# Design review: a nanobody against the Cerberus CTCK domain

The target is the C-terminal cystine-knot (CTCK) domain of Cerberus, a secreted signalling antagonist from Xenopus laevis. The site under review consists mostly of β-strands, with a few loop residues, and mixes hydrophobic, polar and charged side chains.

Target sequence: CKTLPFTQNIVHENCDRMVIQNNLCFGKCISLHVPNQQDRRNTCSHCLPSKFTLNHLTLNCTGSKNVVKVVMMVEECTCEAHKSN

The binder is a 121-residue nanobody (VHH), which starts as: AVQLQASGGGFVQPGGSLRLSCAASGFTFRDILSGWFRQAPGKEREFVSSIIWRSGRTNYADSVKGRFTISRDNSKNTVYLQMNSLRAEDTATYYCAKLFLEERFLFDTYWGQGTQVTVSS

Structure prediction before any mutation:
Amino acid sequence: CKTLPFTQNIVHENCDRMVIQNNLCFGKCISLHVPNQQDRRNTCSHCLPSKFTLNHLTLNCTGSKNVVKVVMMVEECTCEAHKSN
Amino acid sequence: AVQLQASGGGFVQPGGSLRLSCAASGFTFRDILSGWFRQAPGKEREFVSSIIWRSGRTNYADSVKGRFTISRDNSKNTVYLQMNSLRAEDTATYYCAKLFLEERFLFDTYWGQGTQVTVSS
């Protein structure tokens, strides 16, 4: 489980395209089913962002309108266990 | 209508503590990211902290790591920010936000009214 760089295009109607460099999470994680446990917790792990920032981005739009987007800038990824019920 | 009510700001001396609250109403979905941003006069609004509603995973700006703690109360649909060891540079208007996934890593955002935090001798 690791980061994979990609170029992200942020597009909104009537606004200039904004291009940013980001990462996505890529790779395998282990699913664990523990038989004969009284706590019937099924553990599925997913490759998810573990460290990120949230960027407040302003797009330039026609008619002097400004559109604000928030983007998750992924810095690290890890396998995160998720309880399924 | 969706409403976010931020509260808990105030005047505090350096090294002091404050706890901010953000109560949300009118939301009909649960797969969201909640967060705190801050804006000092003449500066851009900057990320402070976030919490993933479903998993509870937290994230922090480097400038506040170890001093601030984000938490939530799902039964009250409320997000908290415990701010310890406050410094003069933490002086800002603090905004809470709820973020809803629009597409890959891009969020549609609902903002609360800000609450002022002033750290001064």

Residues are numbered sequentially along each chain, not by an antibody scheme. All structures and binding outcomes here are computed, not measured. Each round applies substitutions to the incumbent, the best design so far, and is judged against it.

## The CDR3 aromatic positions

Round 1. Predicted effect on affinity, R54->H + F107->Y: detrimental. The binder gives up a positive charge in CDR2 and gains a hydroxyl in CDR3. Neither the starting design nor the variant is placed reliably on the target, so contacts cannot explain the result.

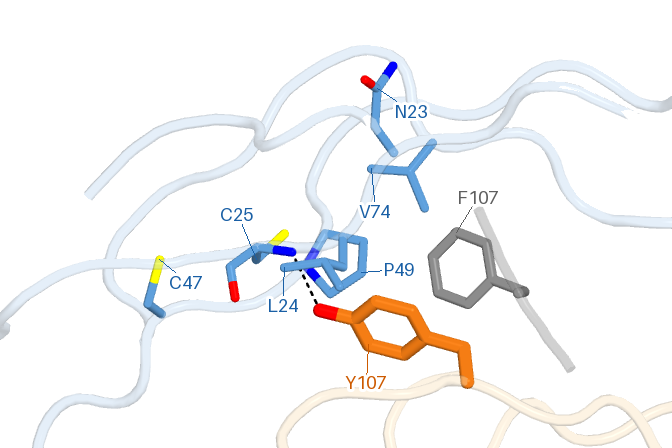
F107->Y near target L24, C25 and P49, with the old binder overlaid on the new pose, the old side chain gray, the new one orange and target residues blue. In every panel, a dashed line is a polar contact in that particular model; the text goes by what most predictions agree on, which may be fewer bonds.

Round 2. For the F29->S + R104->L + F105->Y + F107->Y variant, predicted binding deteriorates. CDR1 loses an aromatic ring, while CDR3 loses a charge and gains hydroxyls. The pose remains too uncertain to interpret.

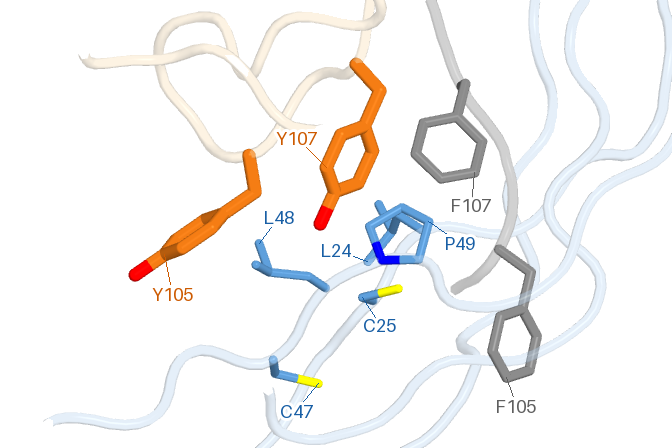
F105->Y + F107->Y near target L24, C25 and P49, with the old binder overlaid on the new pose.

Round 3. After R57->L + L99->A + F105->Y, the binder is expected to lose affinity relative to the incumbent. This time the tyrosine comes with a less charged CDR2 and a shorter side chain at CDR3 position 99, and no dependable binding mode emerges.

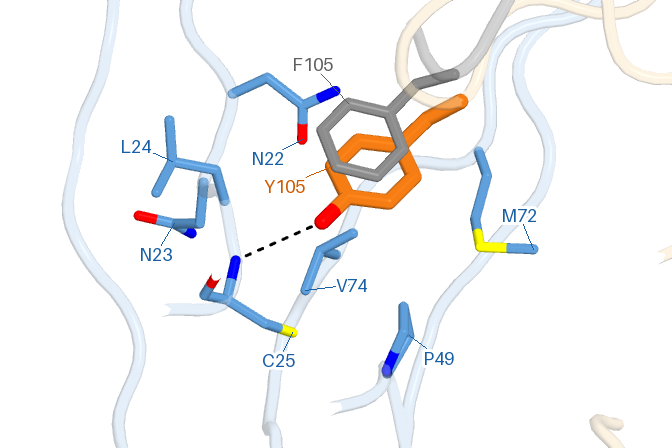
F105->Y beside target L24, C25, P49 and M72.

Round 4. According to the prediction, the R57->L + F105->Y + L106->N + F107->Y variant binds worse than the incumbent. A hydrophobic stretch of CDR3 becomes more polar, but without a trustworthy pose the cause stays open.

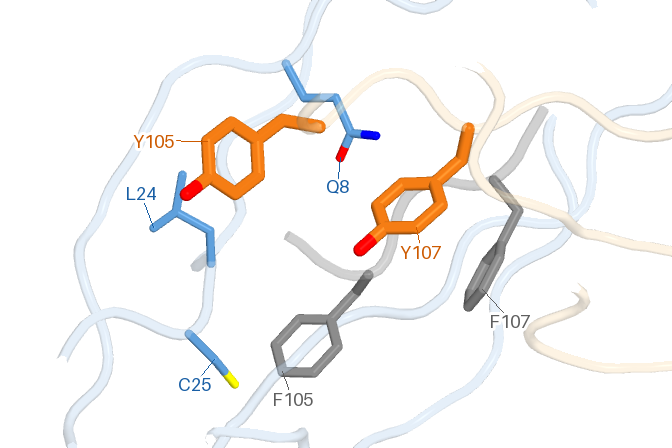
F105->Y + F107->Y near target Q8, L24 and C25, with the old binder overlaid on the new pose.

Round 5. Computed effect on affinity, I52->M + F105->Y + F107->Y: detrimental. A flexible methionine replaces a branched isoleucine in CDR2, alongside both tyrosines. The placement is still unresolved, and the starting design remains the incumbent.

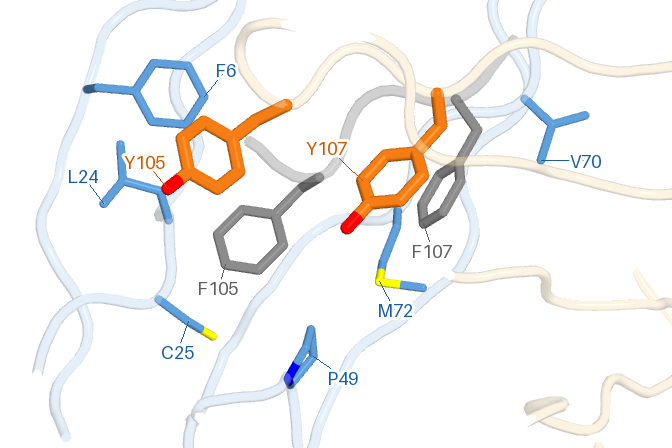
F105->Y + F107->Y near target F6, L24, V70 and M72, with the old binder overlaid on the new pose.

Round 6. For the L33->I + F105->Y variant, predicted binding improves greatly. A defined pose appears, with binder Y105 lying against a hydrophobic patch of target F6, L24, P49, M72 and V74. Its hydroxyl hydrogen-bonds to the backbone of target C25, and its main chain pairs with that of target M72. Tyrosine seems well suited to a nonpolar surface with a backbone partner at its edge.

Binder I33, in CDR1, only grazes target L54 and M72. Yet Y105 is also present in the losing variants of rounds 2 to 5, so either I33 helps or the other substitutions there mask a benefit. Both substitutions carry forward.

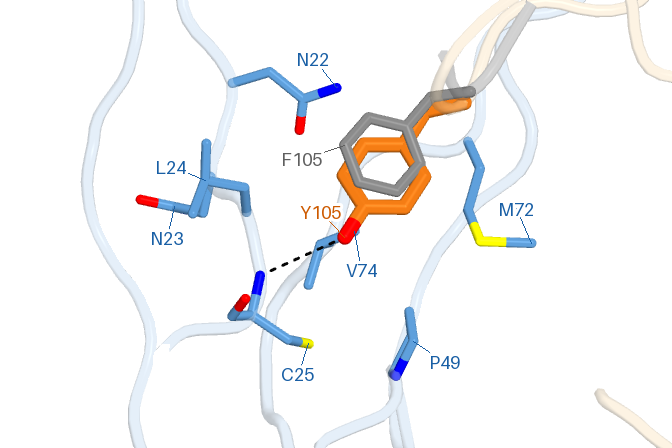
F105->Y among target L24, C25, P49, M72 and V74.

## CDR2 and the flanks of CDR3

Round 7. After R57->M + N59->L + E102->I + D108->E, the binder is expected to show a large loss in affinity. In the incumbent, binder R57 forms a salt bridge with target E80, and binder N59 rests on target F52 and hydrogen-bonds to its backbone. Binder E102 and D108 both pair with target K69. The variant has no reliable pose. Disturbing so many polar interactions together plausibly costs too much, but no single substitution can be blamed.

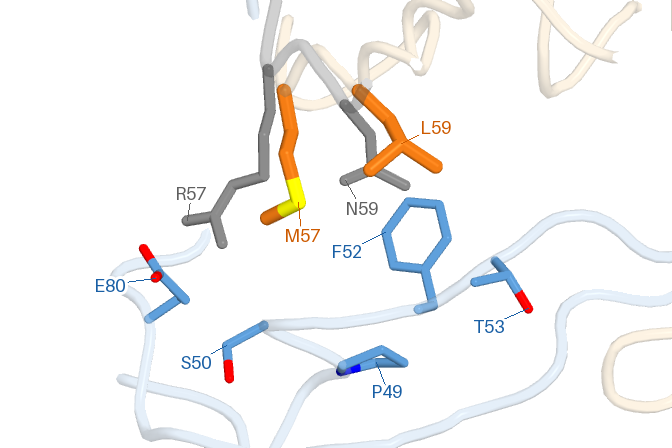
R57->M + N59->L near target S50, F52 and E80.

Round 8. According to the prediction, the I52->M + L101->K + F107->Y variant binds slightly better than the incumbent. Binder M52 reaches target F52, whereas the isoleucine has no lasting contact. Binder Y107 behaves like the phenylalanine, pairing with the backbone of target V70 and lying against V70 and M72. Binder position 101 stays off the target. The methionine's reach may account for the small gain, though it is not tested alone. All three substitutions are kept.

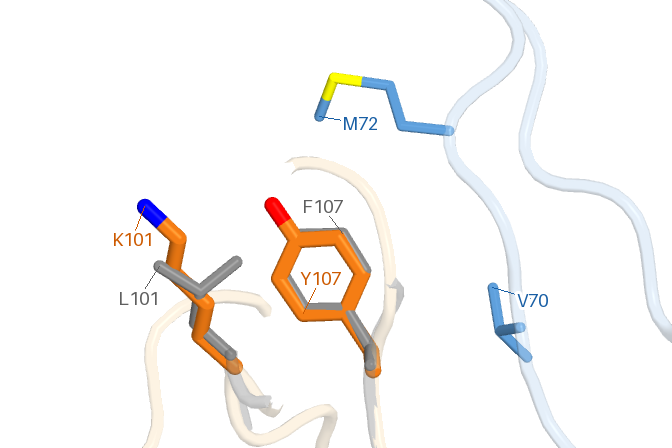
F107->Y + L101->K, shown with target V70 and M72.

Round 9. Modelled effect on affinity, I32->S + R57->L + E103->G + T109->A: beneficial. Binder position 57 trades its salt bridge with target E80 for packing against target S50, so that bridge appears dispensable. Binder A109 only brushes target V70, which the threonine covers more fully, and binder positions 32 and 103 have no stable contact before or after.

Elsewhere, binder L99 gains packing against target L54, and binder E102 against target K69. The benefit may therefore come partly from the loops settling differently. This variant becomes the incumbent.

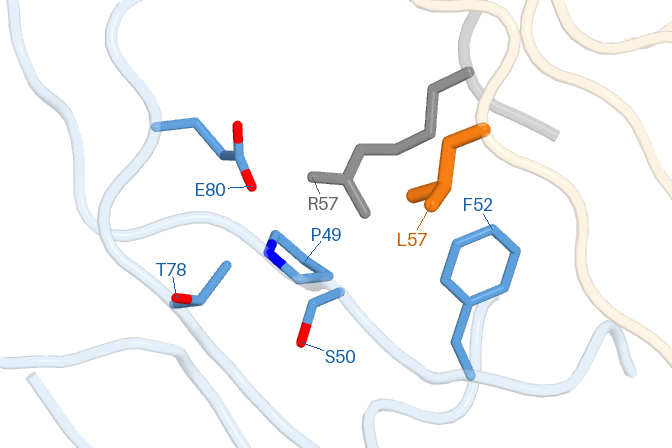
R57->L near target S50, F52 and E80.

Round 10. For the R54->S + E102->R + R104->I variant, predicted binding persists essentially unchanged. Binder position 54 loses a glancing contact with target H82 and K83, while binder I104 keeps the main-chain hydrogen bond to target Q8. Charge reversal at binder position 102 removes its salt bridge and packing with target K69, and binder F37 leaves target L54 and H56. The contacts do not explain why these losses are tolerated, although binder D108 may be partner enough for the lysine. The incumbent stays.

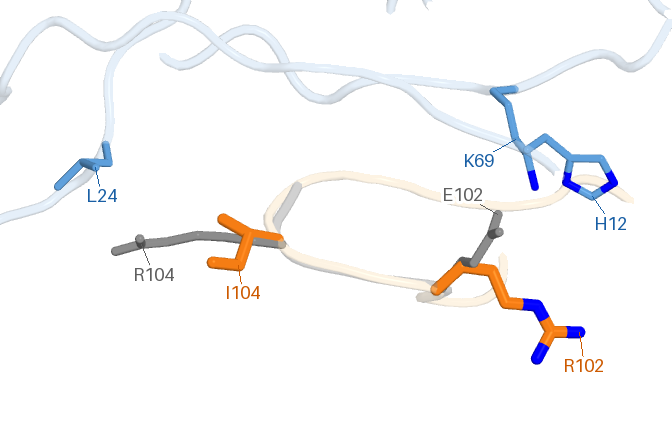
R104->I + E102->R, shown with target H12, L24 and K69.

## CDR2, the framework face and the hydrophobic patches

Round 11. After F29->S + R54->S + S55->D + L99->A, the binder is predicted to lose much of its affinity. Binder L99 sits against target L54 and V70, whereas alanine scarcely reaches V70. Binder framework residues F37 and F47 also lose packing, the first with target L54 and H56 and the second with target T53.

New contacts do not compensate: binder I33 and S50 meet target L54, binder Y107 meets target V70, and the backbone of binder S54 bonds to target K83. Binder D55 skims that lysine, and position 29 stays clear. Lost bulk at position 99 is a plausible but unisolated cause. Nothing is kept.

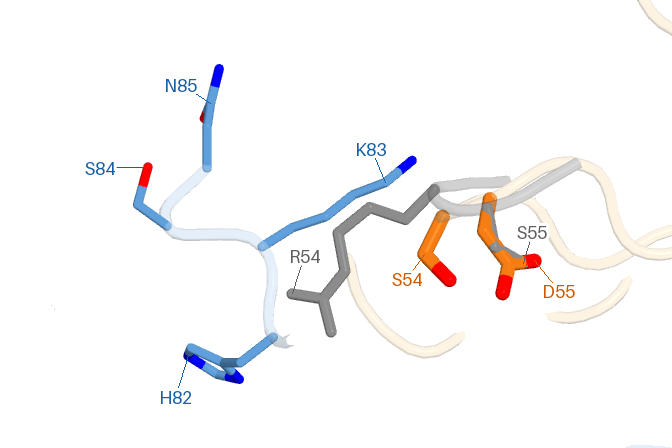
R54->S + S55->D beside target H82, K83, S84 and N85.

Round 12. According to the prediction, the R54->A + S55->N + L57->A + N59->Y variant binds worse than the incumbent. Binder Y59 still lies against target F52 but lacks the asparagine's hydrogen bond to its backbone. Neither alanine holds a contact, so packing against target S50 disappears, and the same framework contacts are lost as in round 11. A new hydrogen bond from binder N55 to target E80 apparently cannot offset this, and the variant is dropped.

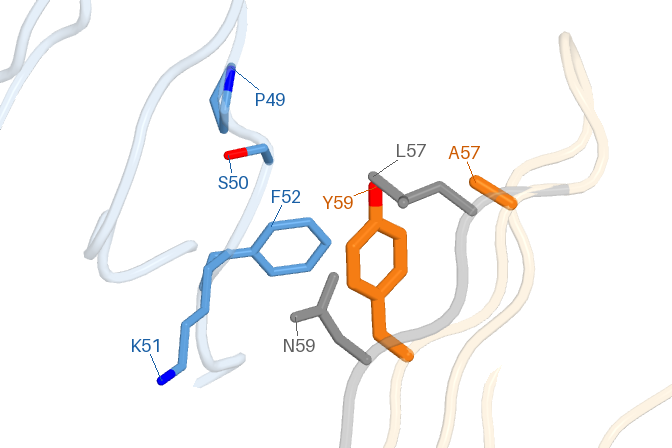
N59->Y + L57->A beside target P49, S50, K51 and F52.

Round 13. Predicted effect on affinity, R54->Y + S55->T + N59->Q + Y105->T: strongly detrimental. Binder T105 retains packing and backbone pairing with target M72 and bonds to target Q8. However, it gives up target F6, L24, P49 and V74, along with the hydrogen bond to C25. Binder L57, E102 and R104 also lose interactions.

The substituted CDR2 positions look no poorer. Binder Y54 meets target H82, binder Q59 keeps target F52 while adding S50 and K51, and binder T55 stays free. This points to the missing ring at position 105 as the likeliest cause. The incumbent stands.

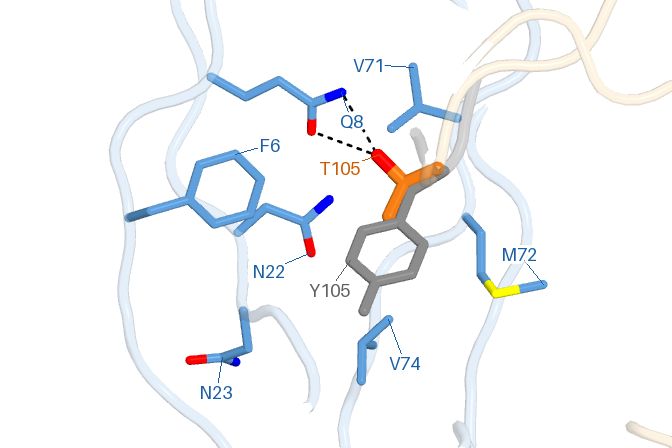
Y105->T among target F6, Q8, M72 and V74.

## Around the target's V70–M72 strand

Round 14. For the R54->S + L57->R + Y107->F variant, modelled binding stays about the same. Binder F107 keeps the backbone bond to target V70 and packs against V70 as well as M72, suggesting that the hydroxyl is optional here. Binder R57 swaps target S50 for the salt bridge with E80, and binder S54 brushes target N85. Meanwhile binder M52 leaves target F52, and binder E102 leaves target K69. Gains and losses may cancel, and the incumbent is retained.

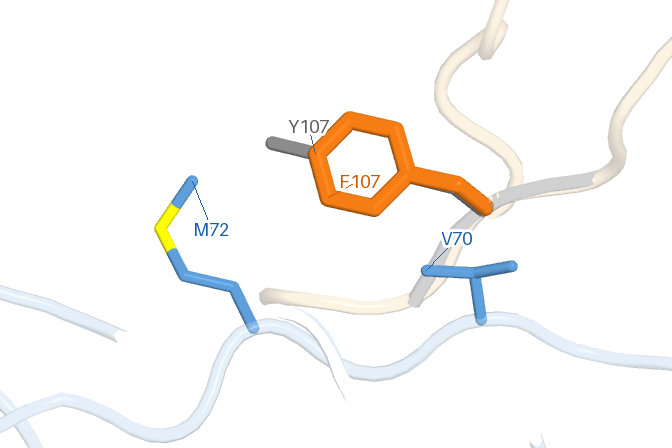
Y107->F beside target V70 and M72.

Round 15. After M52->R + S55->G + L57->I + Y107->F, the binder is expected to show rough parity with the incumbent. Binder positions 52 and 57 exchange their packing against target F52 and S50 for marginal contacts with target M72 and E80, while binder G55 makes none. Binder F107 again preserves the backbone pairing. Binder L99 loses target L54, but binder F107 and W111 both gain target V70, which may balance the losses. The substitutions are not adopted.

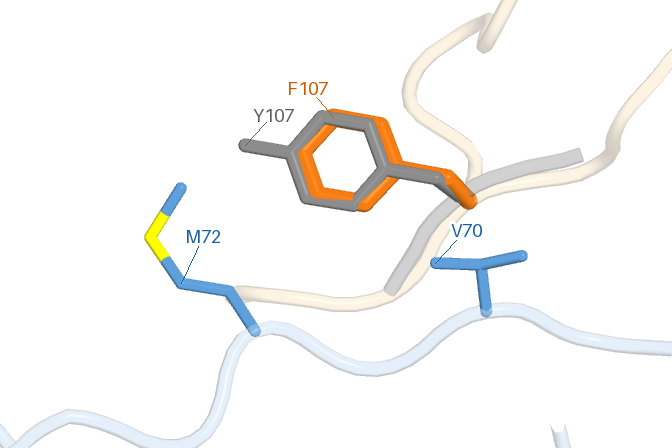
Y107->F, shown with target V70 and M72.

Round 16. According to the prediction, the I33->M + Y105->F + Y107->F + D108->Y variant binds far worse than the incumbent. Binder F105 keeps most of the hydrophobic patch but loses target P49 and the hydrogen bond to target C25. Binder Y108 forfeits the salt bridge with target K69, and binder L57 and L99 lose packing.

Added contacts, including binder M33 against target F52, L54 and M72, do not rescue the variant. Since binder F107 is tolerated in rounds 14 and 15, the lost polar interactions at 105 and 108 are the leading suspects, though M33 could also contribute. The incumbent holds.

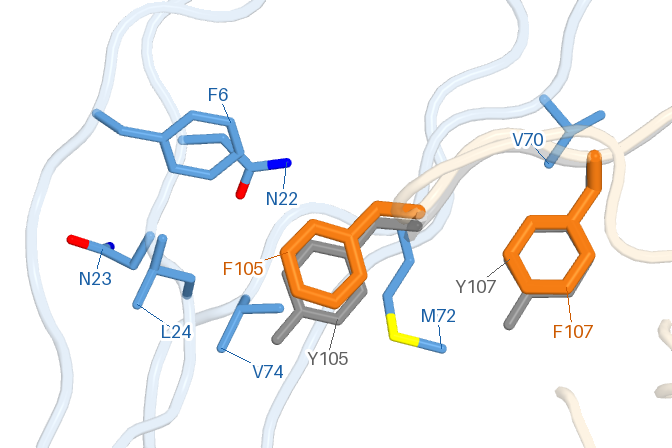
Y105->F + Y107->F among target F6, L24, V70, M72 and V74.

Round 17. Effect on affinity, R54->S + R104->L: little or none expected. Binder L104 keeps the main-chain bond to target Q8 and adds packing against target F6 and L24. Binder position 54 loses its faint contact with target H82 and K83, and binder F37 loses target L54. Together with round 10, this suggests that the side chains at binder positions 54 and 104 matter little. The incumbent is unchanged.

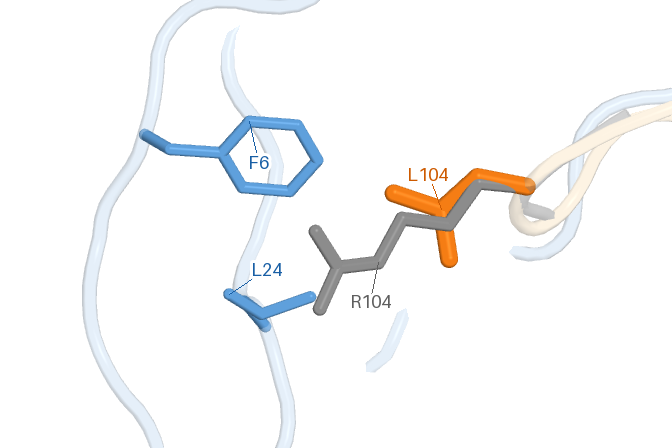
R104->L beside target F6 and L24.

## The interface as a whole

The best design overall comes from round 9 and carries I32->S + L33->I + I52->M + R57->L + L101->K + E103->G + F105->Y + F107->Y + T109->A. It is predicted to bind far better than the starting design, with moderate confidence in the modelled interface.

Final sequence: AVQLQASGGGFVQPGGSLRLSCAASGFTFRDSISGWFRQAPGKEREFVSSIMWRSGLTNYADSVKGRFTISRDNSKNTVYLQMNSLRAEDTATYYCAKLFKEGRYLYDAYWGQGTQVTVSS

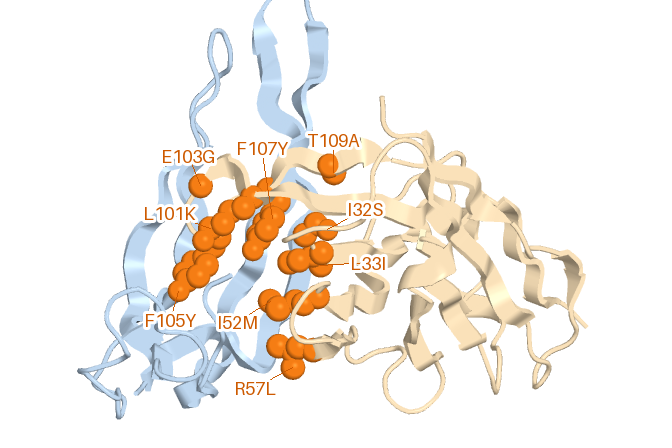
The whole final complex, with the target pale blue, the binder pale orange and side chains that differ from the start as orange spheres.

The predictions favor a CDR3 whose backbone pairs with target V70 and M72. They favor tyrosine at binder position 105, with its ring on the patch around target F6 and L24 and its hydroxyl at the backbone of target C25. Every improved design also has I33. Binder position 107 accepts either phenylalanine or tyrosine, while aspartate at 108 appears preferred opposite target K69.

Around this core, the favored design places binder L99 over target L54 and V70, and binder L106 against target I10 and K69. Binder N59 supplies a hydrogen bond to the backbone of target F52. Binder framework residues F37, R45, F47 and W111 cover target T53, L54, H56 and V68, although no round substitutes them. Binder positions 52, 54, 57, 102 and 104 tolerate quite different side chains.

The predictions argue against removing the ring or hydroxyl at binder position 105, shortening L99, replacing D108, or putting a large hydrophobic residue at 59. Each of these warnings is inferred from substitutions made in combination. Extra contacts with the target's C-terminal residues do not make up for such changes in any modelled variant.